Reshaping a nanobody against a bacterial SRPBCC protein

The target is an SRPBCC family protein, or possibly one domain of it, from a BD1-7 clade bacterium. The site combines a helical surface rich in methionine and aromatic residues with neighbouring loops and a short, polar piece of strand. The binder is a nanobody of 118 residues. All structures and binding changes here are computed, and none is measured.

Target sequence: MAKTLYPYKTVGLDYFERAPFSVTVTQSMQCSMPALVESLAGDESWLTWAKGLRAITWHNKTPDMIGSTRRVEMVGNDIVEETFFHWDPTGRIAFYVTEGSLKPVNVFAENYAFKQVDVQTIELEWTVAIEASGVAGFMMKLFKPVMKMMFQGWLKNLKKQMENA

Starting nanobody: QVQLVESGGGLVQAGGSLRLSCAASRSTLINMYLGWYRQAPGKQRELVADINMFGVTDYADSVKGRFTIARDNAKNTAYLQMNSLKPEDTAVYYCNAIDFIRPGIELWGQGTQVTVSS

Predicted starting complex, target first:
């Protein structure tokens, strides 16, 4: 079954402060900032650490990555179309979903904030922000601890990937 | 080693109903993605209905309004209630479950035949 894609609302960086639902997880890792940024610009790295993803297809990559778009196919057959709207290699990368198969969702966006905390160590803060209507919105709030555990596990995979590279 | 087992298939006349069940032998289905797929002879396997870990259900257009997916956590069982069956619903039906917390745990059943006579 090819899932139907529905349009989602696009947002700016301020959304991560006002989103009705968000999950934030943080992970320290011993790697360079350029190495992390290069990993986030690719596709094989994402599929290795983010175990909920099955395939990534970039439609385009712009020179500064702003306006770059990709299709992401998830385990469980959900599909999203992502647009990177912020790309600062020194501290912040963000995207929103423009279309997705998650029917009750109206907004879906992610923020990756990172900083150098000592000579060899960066701290990455990953926020997933979602707005969903009705029962689905309520159920997501109930499942937040499970989602947080899942995303934290994926960031630990990223840490292992970056530290073994 | 962990397997899903479907049951409840069989022969039914058009307009009739069947309820498929899906049980796990050595694992819990609680908080897992659950999906029902079907494959008619000579066709690709297609997703019929699913319920994600948040309880959000979705259905193929061809079955919407006729089929209902449900989860019974007390019995550790997933169900597909199929009403108003049509000959084009004839297929082998498969249950699928995915644990997003422990990546790499995806379970499939062997399938159960549903045959709808005209």
């Amino acid at each position: 079954m090819a899932k139907t894609l529905y349009p989602y609302k696009t947002v700016g960086l301020d959304y991560f402060e006002r989103a009705p639902f968000s999950v934030t997880v943080t992970q320290s890792m011993q790697c360079s900032m350029p190495a992390l940024v290069e990993s986030l610009a690719g596709d094989e790295s994402w599929l290795t650490w983010a175990k909920g993803l099955r395939a990534i297809t970039w439609h385009n990559k712009t020179p500064d990555m702003i306006g770059s778009t990709r299709r992401v196919e998830m385990v469980g057959n959900d599909i999203v179309e992502e647009t990177f709207f912020h790309w600062d290699p020194t501290g912040r990368i963000a995207f929103y979903v423009t279309e997705g198969s998650l029917k009750p969702v109206n907004v879906f966006a992610e923020n990756y904030a990172f900083k150098q905390v000592d000579v060899q160590t960066i701290e990455l803060e990953w926020t997933v922000a979602i707005e969903a209507s009705g029962v689905a919105g309520f159920m997501m709030k109930l499942f937040k601890p499970v989602m947080k555990m899942m995303f934290q596990g994926w960031l630990k995979n990223l840490k292992k990937q970056m530290e073994n590279a | 080693q962990v397997q899903l087992v479907e049951s409840g298939g069989g022969l039914v006349q058009a307009g009739g109903s069947l309820r498929l069940s899906c049980a796990a032998s050595r694992s819990t289905l609680i908080n897992m993605y659950l999906g029902w797929y079907r494959q008619a002879p000579g066709k690709q396997r297609e997703l019929v209905a699913d319920i994600n870990m948040f309880g959000v259900t979705d259905y193929a257009d061809s079955v919407k309004g006729r089929f209902t997916i449900a989860r019974d956590n007390a019995k550790n069982t997933a169900y597909l209630q199929m009403n108003s069956l049509k000959p084009e619903d004839t297929a082998v039906y498969y249950c699928n479950a995915i644990d997003f917390i422990r990546p790499g745990i995806e379970l499939w059943g062997q399938g159960t035949q549903v045959t709808v006579s005209s």

Numbering runs sequentially along each chain, without an antibody scheme. Mutations are always in the binder, and each candidate is compared with the parent sequence, the best design up to that point.

With Tyr33 to Phe applied in CDR1, predicted binding is reduced. Tyr33 rests against target Gly76 and hydrogen bonds to target Asn77, whereas the mutant has no reliable pose. Phenylalanine keeps the ring but lacks the hydroxyl, suggesting that this spot needs a polar group.

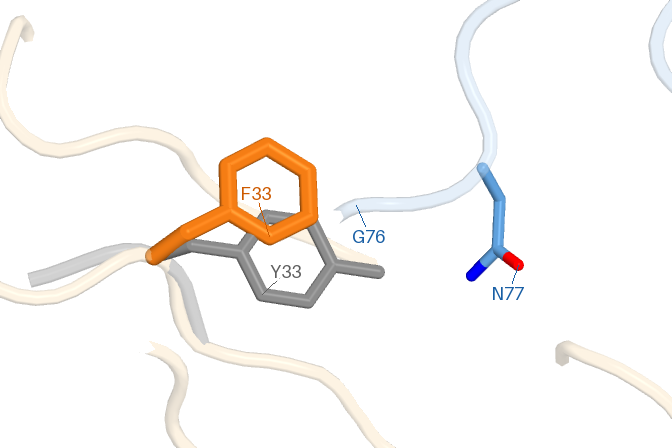
Tyr33 to Phe, overlaid on the parent's pose near target Gly76 and Asn77, with the old side chain gray, the new one orange and target residues blue. Dashes in these pictures mark polar contacts in a single prediction; a bond that most other predictions lack is treated as absent in the text.

Incorporating Pro103 to Gly in CDR3 is predicted to boost affinity. The proline lies against target Lys51, while glycine only grazes target Lys51 and Trp154. Binder Asn52 gains a hydrogen bond to the backbone of target Lys103, and binder Phe54 trades target Met147 for Val105. Releasing proline's backbone constraint may let the binder settle better. This candidate becomes the parent sequence.

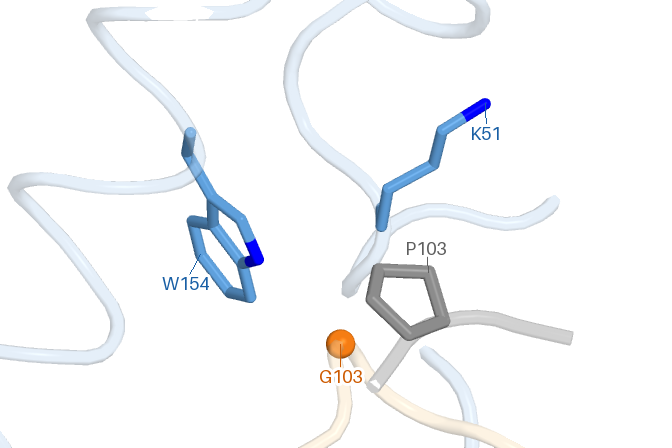
Pro103 to Gly, with target Lys51 and Trp154.

The next candidate carries Phe54 to Lys and Asp58 to Gln in CDR2, with Ile101 to Trp in CDR3; predicted affinity falls far below the parent's. In the parent, Phe54 sits among target Pro104, Val105, Ala136 and Met140, Asp58 touches target Met1, and Ile101 meets target Val146. No convincing pose remains. A charge in the greasy patch is a plausible cause, though the three mutations cannot be separated.

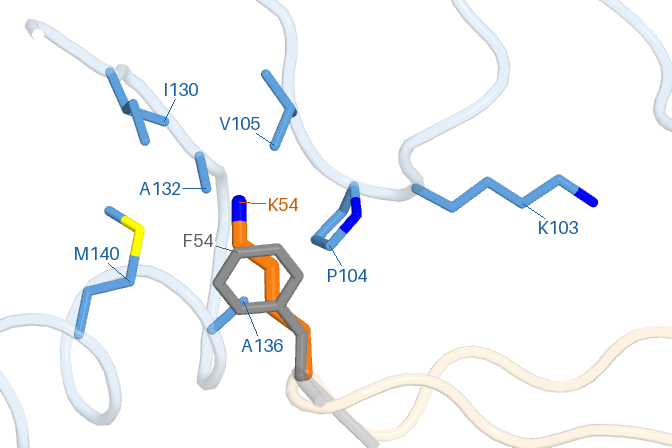
Phe54 to Lys, overlaid on the parent's pose near target Pro104, Val105, Ala136 and Met140.

The Tyr59 to Lys variant, modelled with the target, seemingly binds about as well as the parent. This CDR2 tyrosine just brushes target Met1 and the lysine finds no lasting partner, so the position probably contributes little. The parent stays.

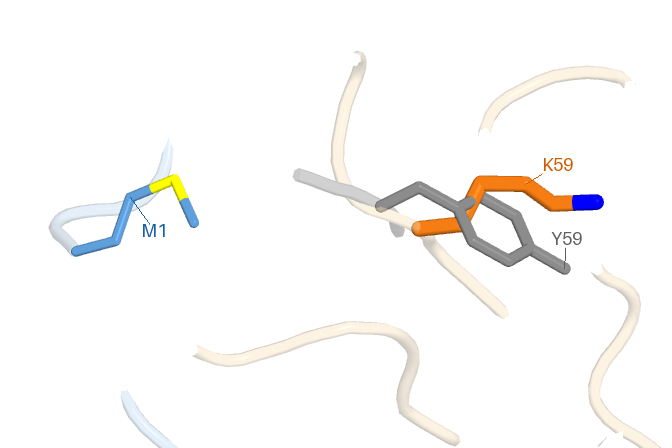
Tyr59 to Lys, with target Met1.

Predicted binding after Ile30 to Tyr in CDR1, Phe54 to Tyr and Phe100 to Ile in CDR3 is sharply reduced. Ile30 has no steady contact in the parent, but Phe54 occupies its hydrophobic patch and Phe100 lies against target Val75 and Met150. Two aromatic contacts change at once and the complex becomes uncertain, with no single mutation identifiable as the cause.

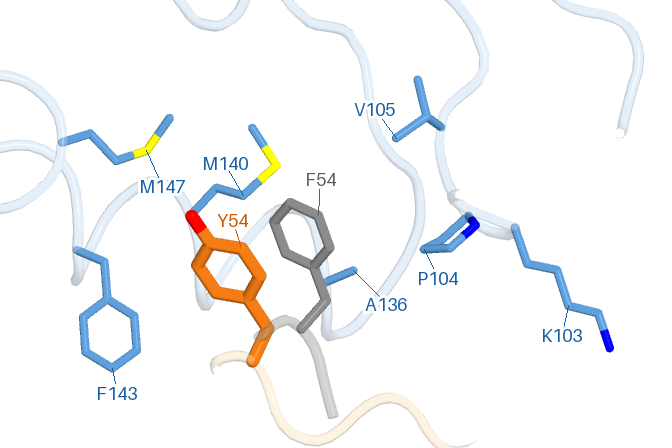
Phe54 to Tyr, with target Pro104, Val105, Met140 and Phe143.

With Gly103 to Ala applied, binding is expected to be maintained. Alanine still grazes target Lys51 but no longer Trp154, and binder Asn31 loses target Phe143. Since both small residues serve, the earlier gain probably comes from removing proline more than from glycine's unusual flexibility. The parent keeps glycine.

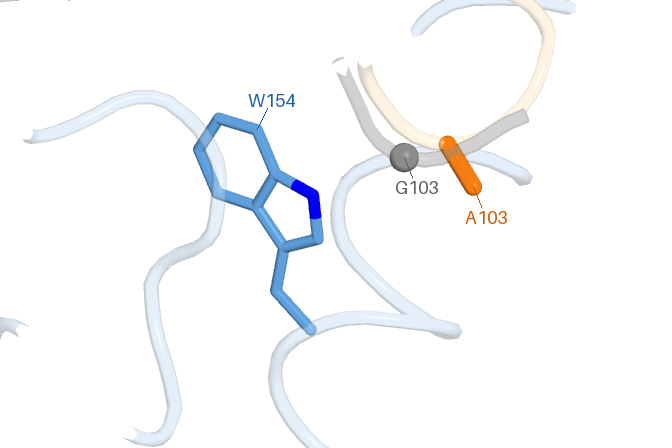
Gly103 to Ala, with target Trp154.

Incorporating Phe54 to Tyr alone is predicted to reduce affinity severely. The contacts with target Pro104, Val105, Ala136 and Met140 give way to a complex with no dependable pose. The added hydroxyl may crowd the patch or be buried without a hydrogen bond partner. This mutation could by itself account for the loss in the earlier triple that contains it.

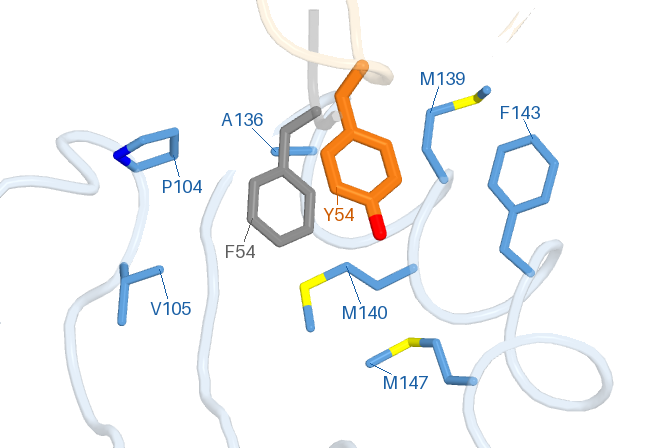
Phe54 to Tyr, with target Pro104, Ala136, Met140 and Phe143.

Tyr33 to Lys comes next; predicted affinity rises far above the parent's. In place of tyrosine's hydrogen bond to target Asn77, lysine bonds to the backbone of target Gly76 and forms a salt bridge with target Asp78. These apparently outweigh the like charge of nearby target Lys3. Binder Met53 gains target Phe143 and binder Phe54 trades target Val105 for Met139, while binder Tyr37 loses its bond to target Asn77. Lys33 joins Gly103 in the parent sequence.

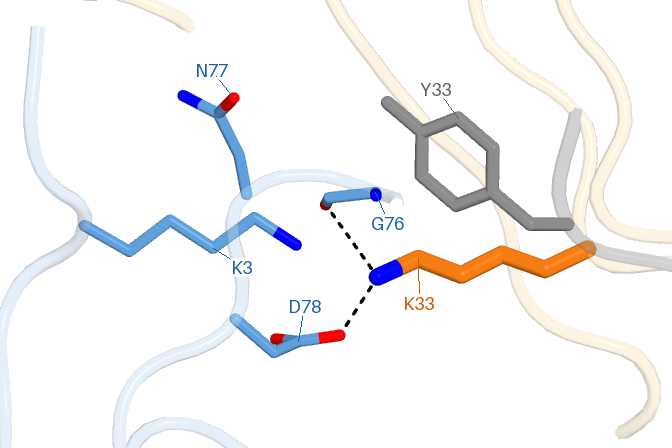
Tyr33 to Lys, with target Lys3, Gly76, Asn77 and Asp78.

The Met32 to Tyr variant in CDR1 is modelled as a weaker binder. Neither side chain holds a steady target contact, so the effect is probably indirect, through loop shape. Binder Tyr37 regains target Asn77, but binder Phe100 loses target Met150 and the backbone of binder Gly103 loses a hydrogen bond to target Trp154. Met32 stays.

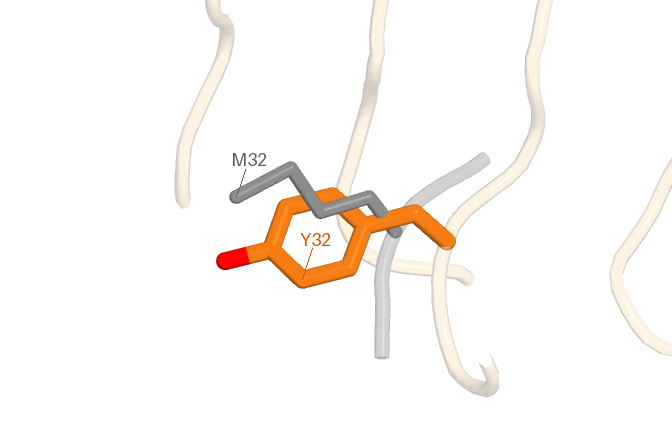
Met32 to Tyr, with no target residue close enough to draw.

Predicted binding after Asn31 to Ile in CDR1, Lys33 to Tyr and Glu106 to Trp in CDR3 is greatly reduced, with no trustworthy pose. In the parent, Asn31 touches target Phe143, while Lys33 and Glu106 form salt bridges with target Asp78 and Arg54, respectively. Both charge pairs are removed. Undoing Lys33 likely contributes, but the share of each mutation is unknown.

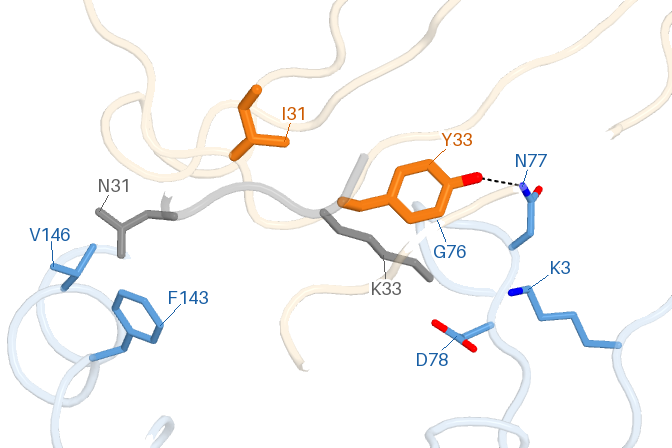
Lys33 to Tyr and Asn31 to Ile, with target Gly76, Asp78 and Phe143.

With Asp50 to Leu applied in CDR2, binding is expected to be much weaker. Aspartate forms a salt bridge with target Lys3, and with leucine the binder cannot be placed reliably. Losing the acid presumably leaves that lysine uncompensated, close to the binder's own positive Lys33.

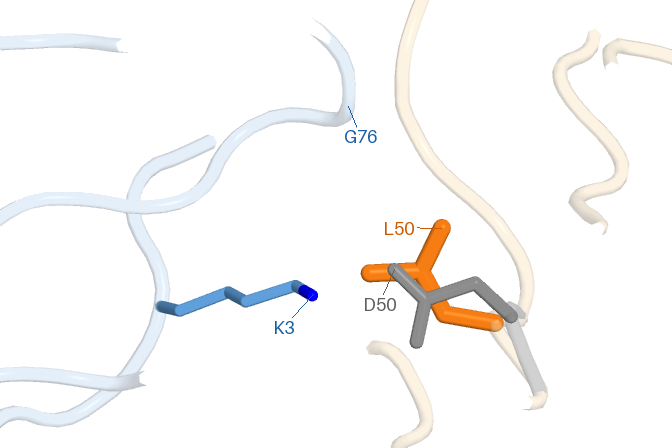
Asp50 to Leu, overlaid on the parent's pose near target Lys3 and Gly76.

Incorporating Val56 to Ile and Asp58 to Tyr in CDR2, with Gly104 to Leu in CDR3, is predicted to boost affinity. The pose shifts. Val56 touches target Lys103, whereas isoleucine reaches target Leu102, Pro104 and Ala136. Position 58 exchanges a salt bridge with target Lys103 for packing against target Lys3. Leu104 settles on target Val75, which glycine only skims, and binder Tyr37 again bonds to target Asn77. Greater nonpolar coverage may explain the gain, though it belongs to the group as a whole. All three enter the parent sequence.

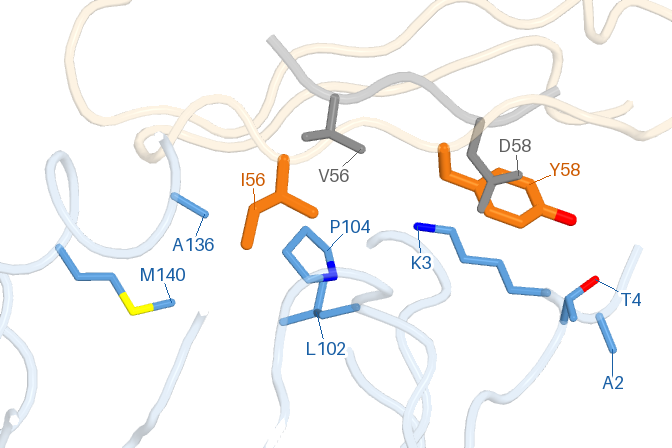
Val56 to Ile and Asp58 to Tyr, with target Lys3, Leu102, Pro104 and Ala136.

The following candidate has Ile105 to Glu in CDR3; predicted affinity decreases relative to the parent. Neither residue contacts the target steadily. Binder Glu106 gains a salt bridge with target Arg54, but binder Met53, Phe100 and Ile101 lose target Val146, Gly52 and Met150, respectively. The isoleucine may help position the loop, and it is retained.

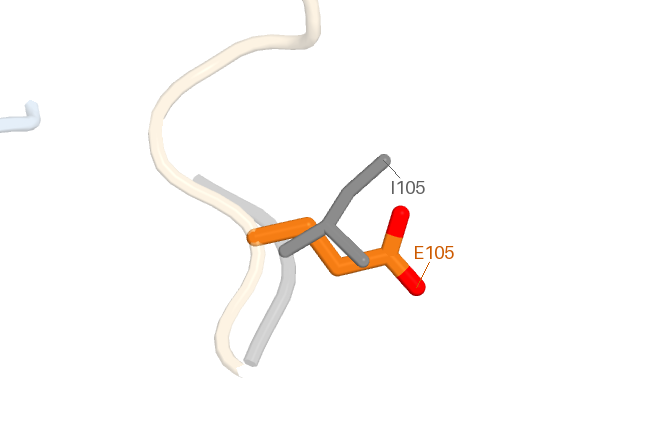
Ile105 to Glu, with no target residue close enough to draw.

The Asn52 to Phe variant in CDR2 is modelled as a roughly equal binder. Asparagine scarcely reaches target Leu102, while phenylalanine lies against both target Leu102 and Asp78. However, binder Asp50 now sits near the like charge of target Asp78, and binder Met53 loses target Val146. Gains and losses seem to cancel, and the parent stands.

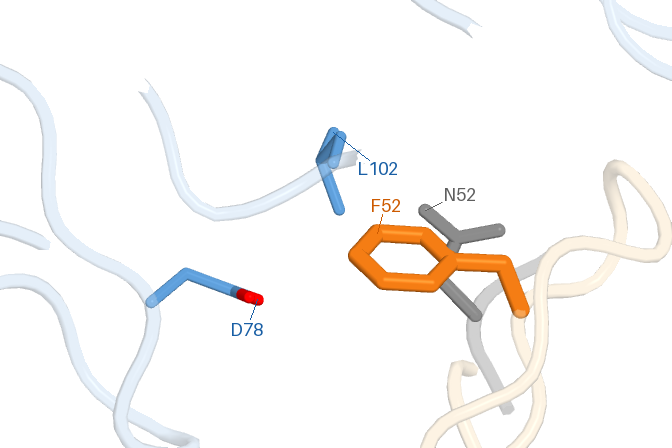
Asn52 to Phe, with target Asp78 and Leu102.

Predicted binding after Asp50 to Glu, Phe54 to Leu and Ile98 to Ser in CDR3 is far lower. In the parent, Asp50 pairs with target Lys3, Phe54 nestles among target Met139, Met140, Phe143 and Met147, and Ile98 covers target Val75. The variant has no credible pose. A longer acid, a lost ring and a smaller polar side chain could each disturb the fit, and their effects are not isolated.

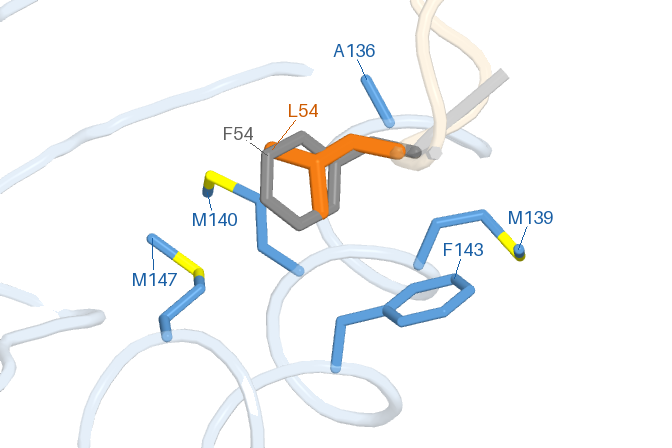
Phe54 to Leu, with target Met139, Met140, Phe143 and Met147.

With Lys33 to Arg, Asn52 to Trp and Ile101 to Leu applied, binding is expected to be maintained. Arginine preserves the links to target Asp78 and the Gly76 backbone. Tryptophan makes fuller contact with target Leu102, and leucine keeps target Val146 and Met149 but loses Met150. The similar chemistry at 33 and 101 may explain the tolerance, although offsetting effects are possible. The parent is unchanged.

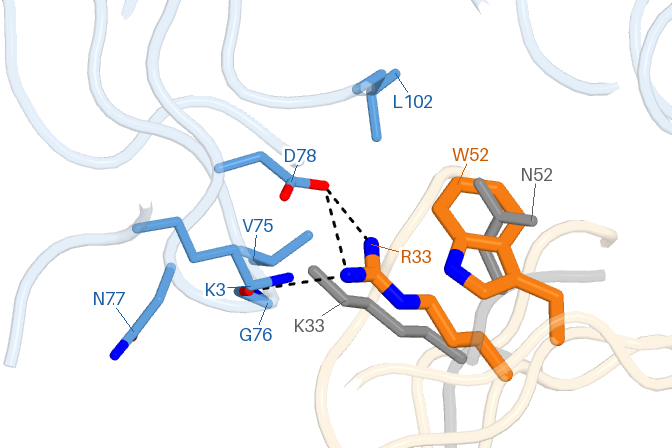
Lys33 to Arg and Asn52 to Trp, with target Gly76, Asp78 and Leu102.

The best design overall carries Tyr33 to Lys, Val56 to Ile, Asp58 to Tyr, Pro103 to Gly and Gly104 to Leu. It is predicted to bind far better than the start, with moderate confidence in the modelled interface.

Final nanobody: QVQLVESGGGLVQAGGSLRLSCAASRSTLINMKLGWYRQAPGKQRELVADINMFGITYYADSVKGRFTIARDNAKNTAYLQMNSLKPEDTAVYYCNAIDFIRGLIELWGQGTQVTVSS

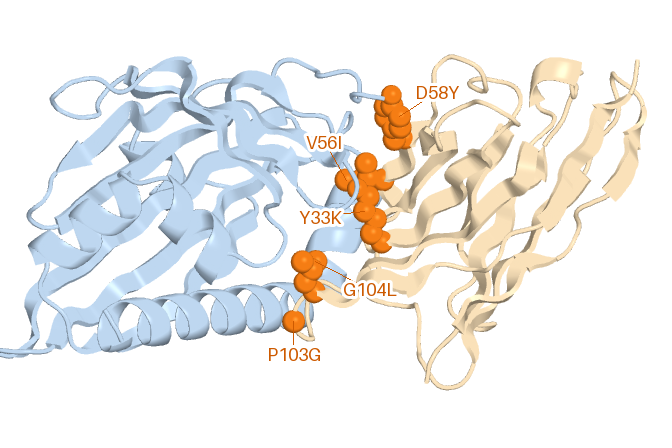
The final complex, with the target pale blue, the binder pale orange and side chains that differ from the start as orange spheres.

Against this target, the predictions favor a pair of charges beside a broad hydrophobic contact. Binder position 33 does best with a long positive side chain reaching target Asp78 and the Gly76 backbone, and position 50 with aspartate facing target Lys3. Position 54 favors phenylalanine against target Met139, Met140, Phe143 and Met147. Nonpolar binder residues at 98, 100, 101 and 104 cover target Val75 and the helix from Val146 to Met150, while Ile56 and Tyr58, tested only together with Leu104, line the CDR2 side. Position 103 favors glycine or alanine over proline, and extra bulk at 52 brings no clear gain. The predictions argue against phenylalanine at 33, leucine at 50 and even one added hydroxyl at 54, and also against tyrosine at 32 or glutamate at 105, although neither of those two positions steadily touches the target.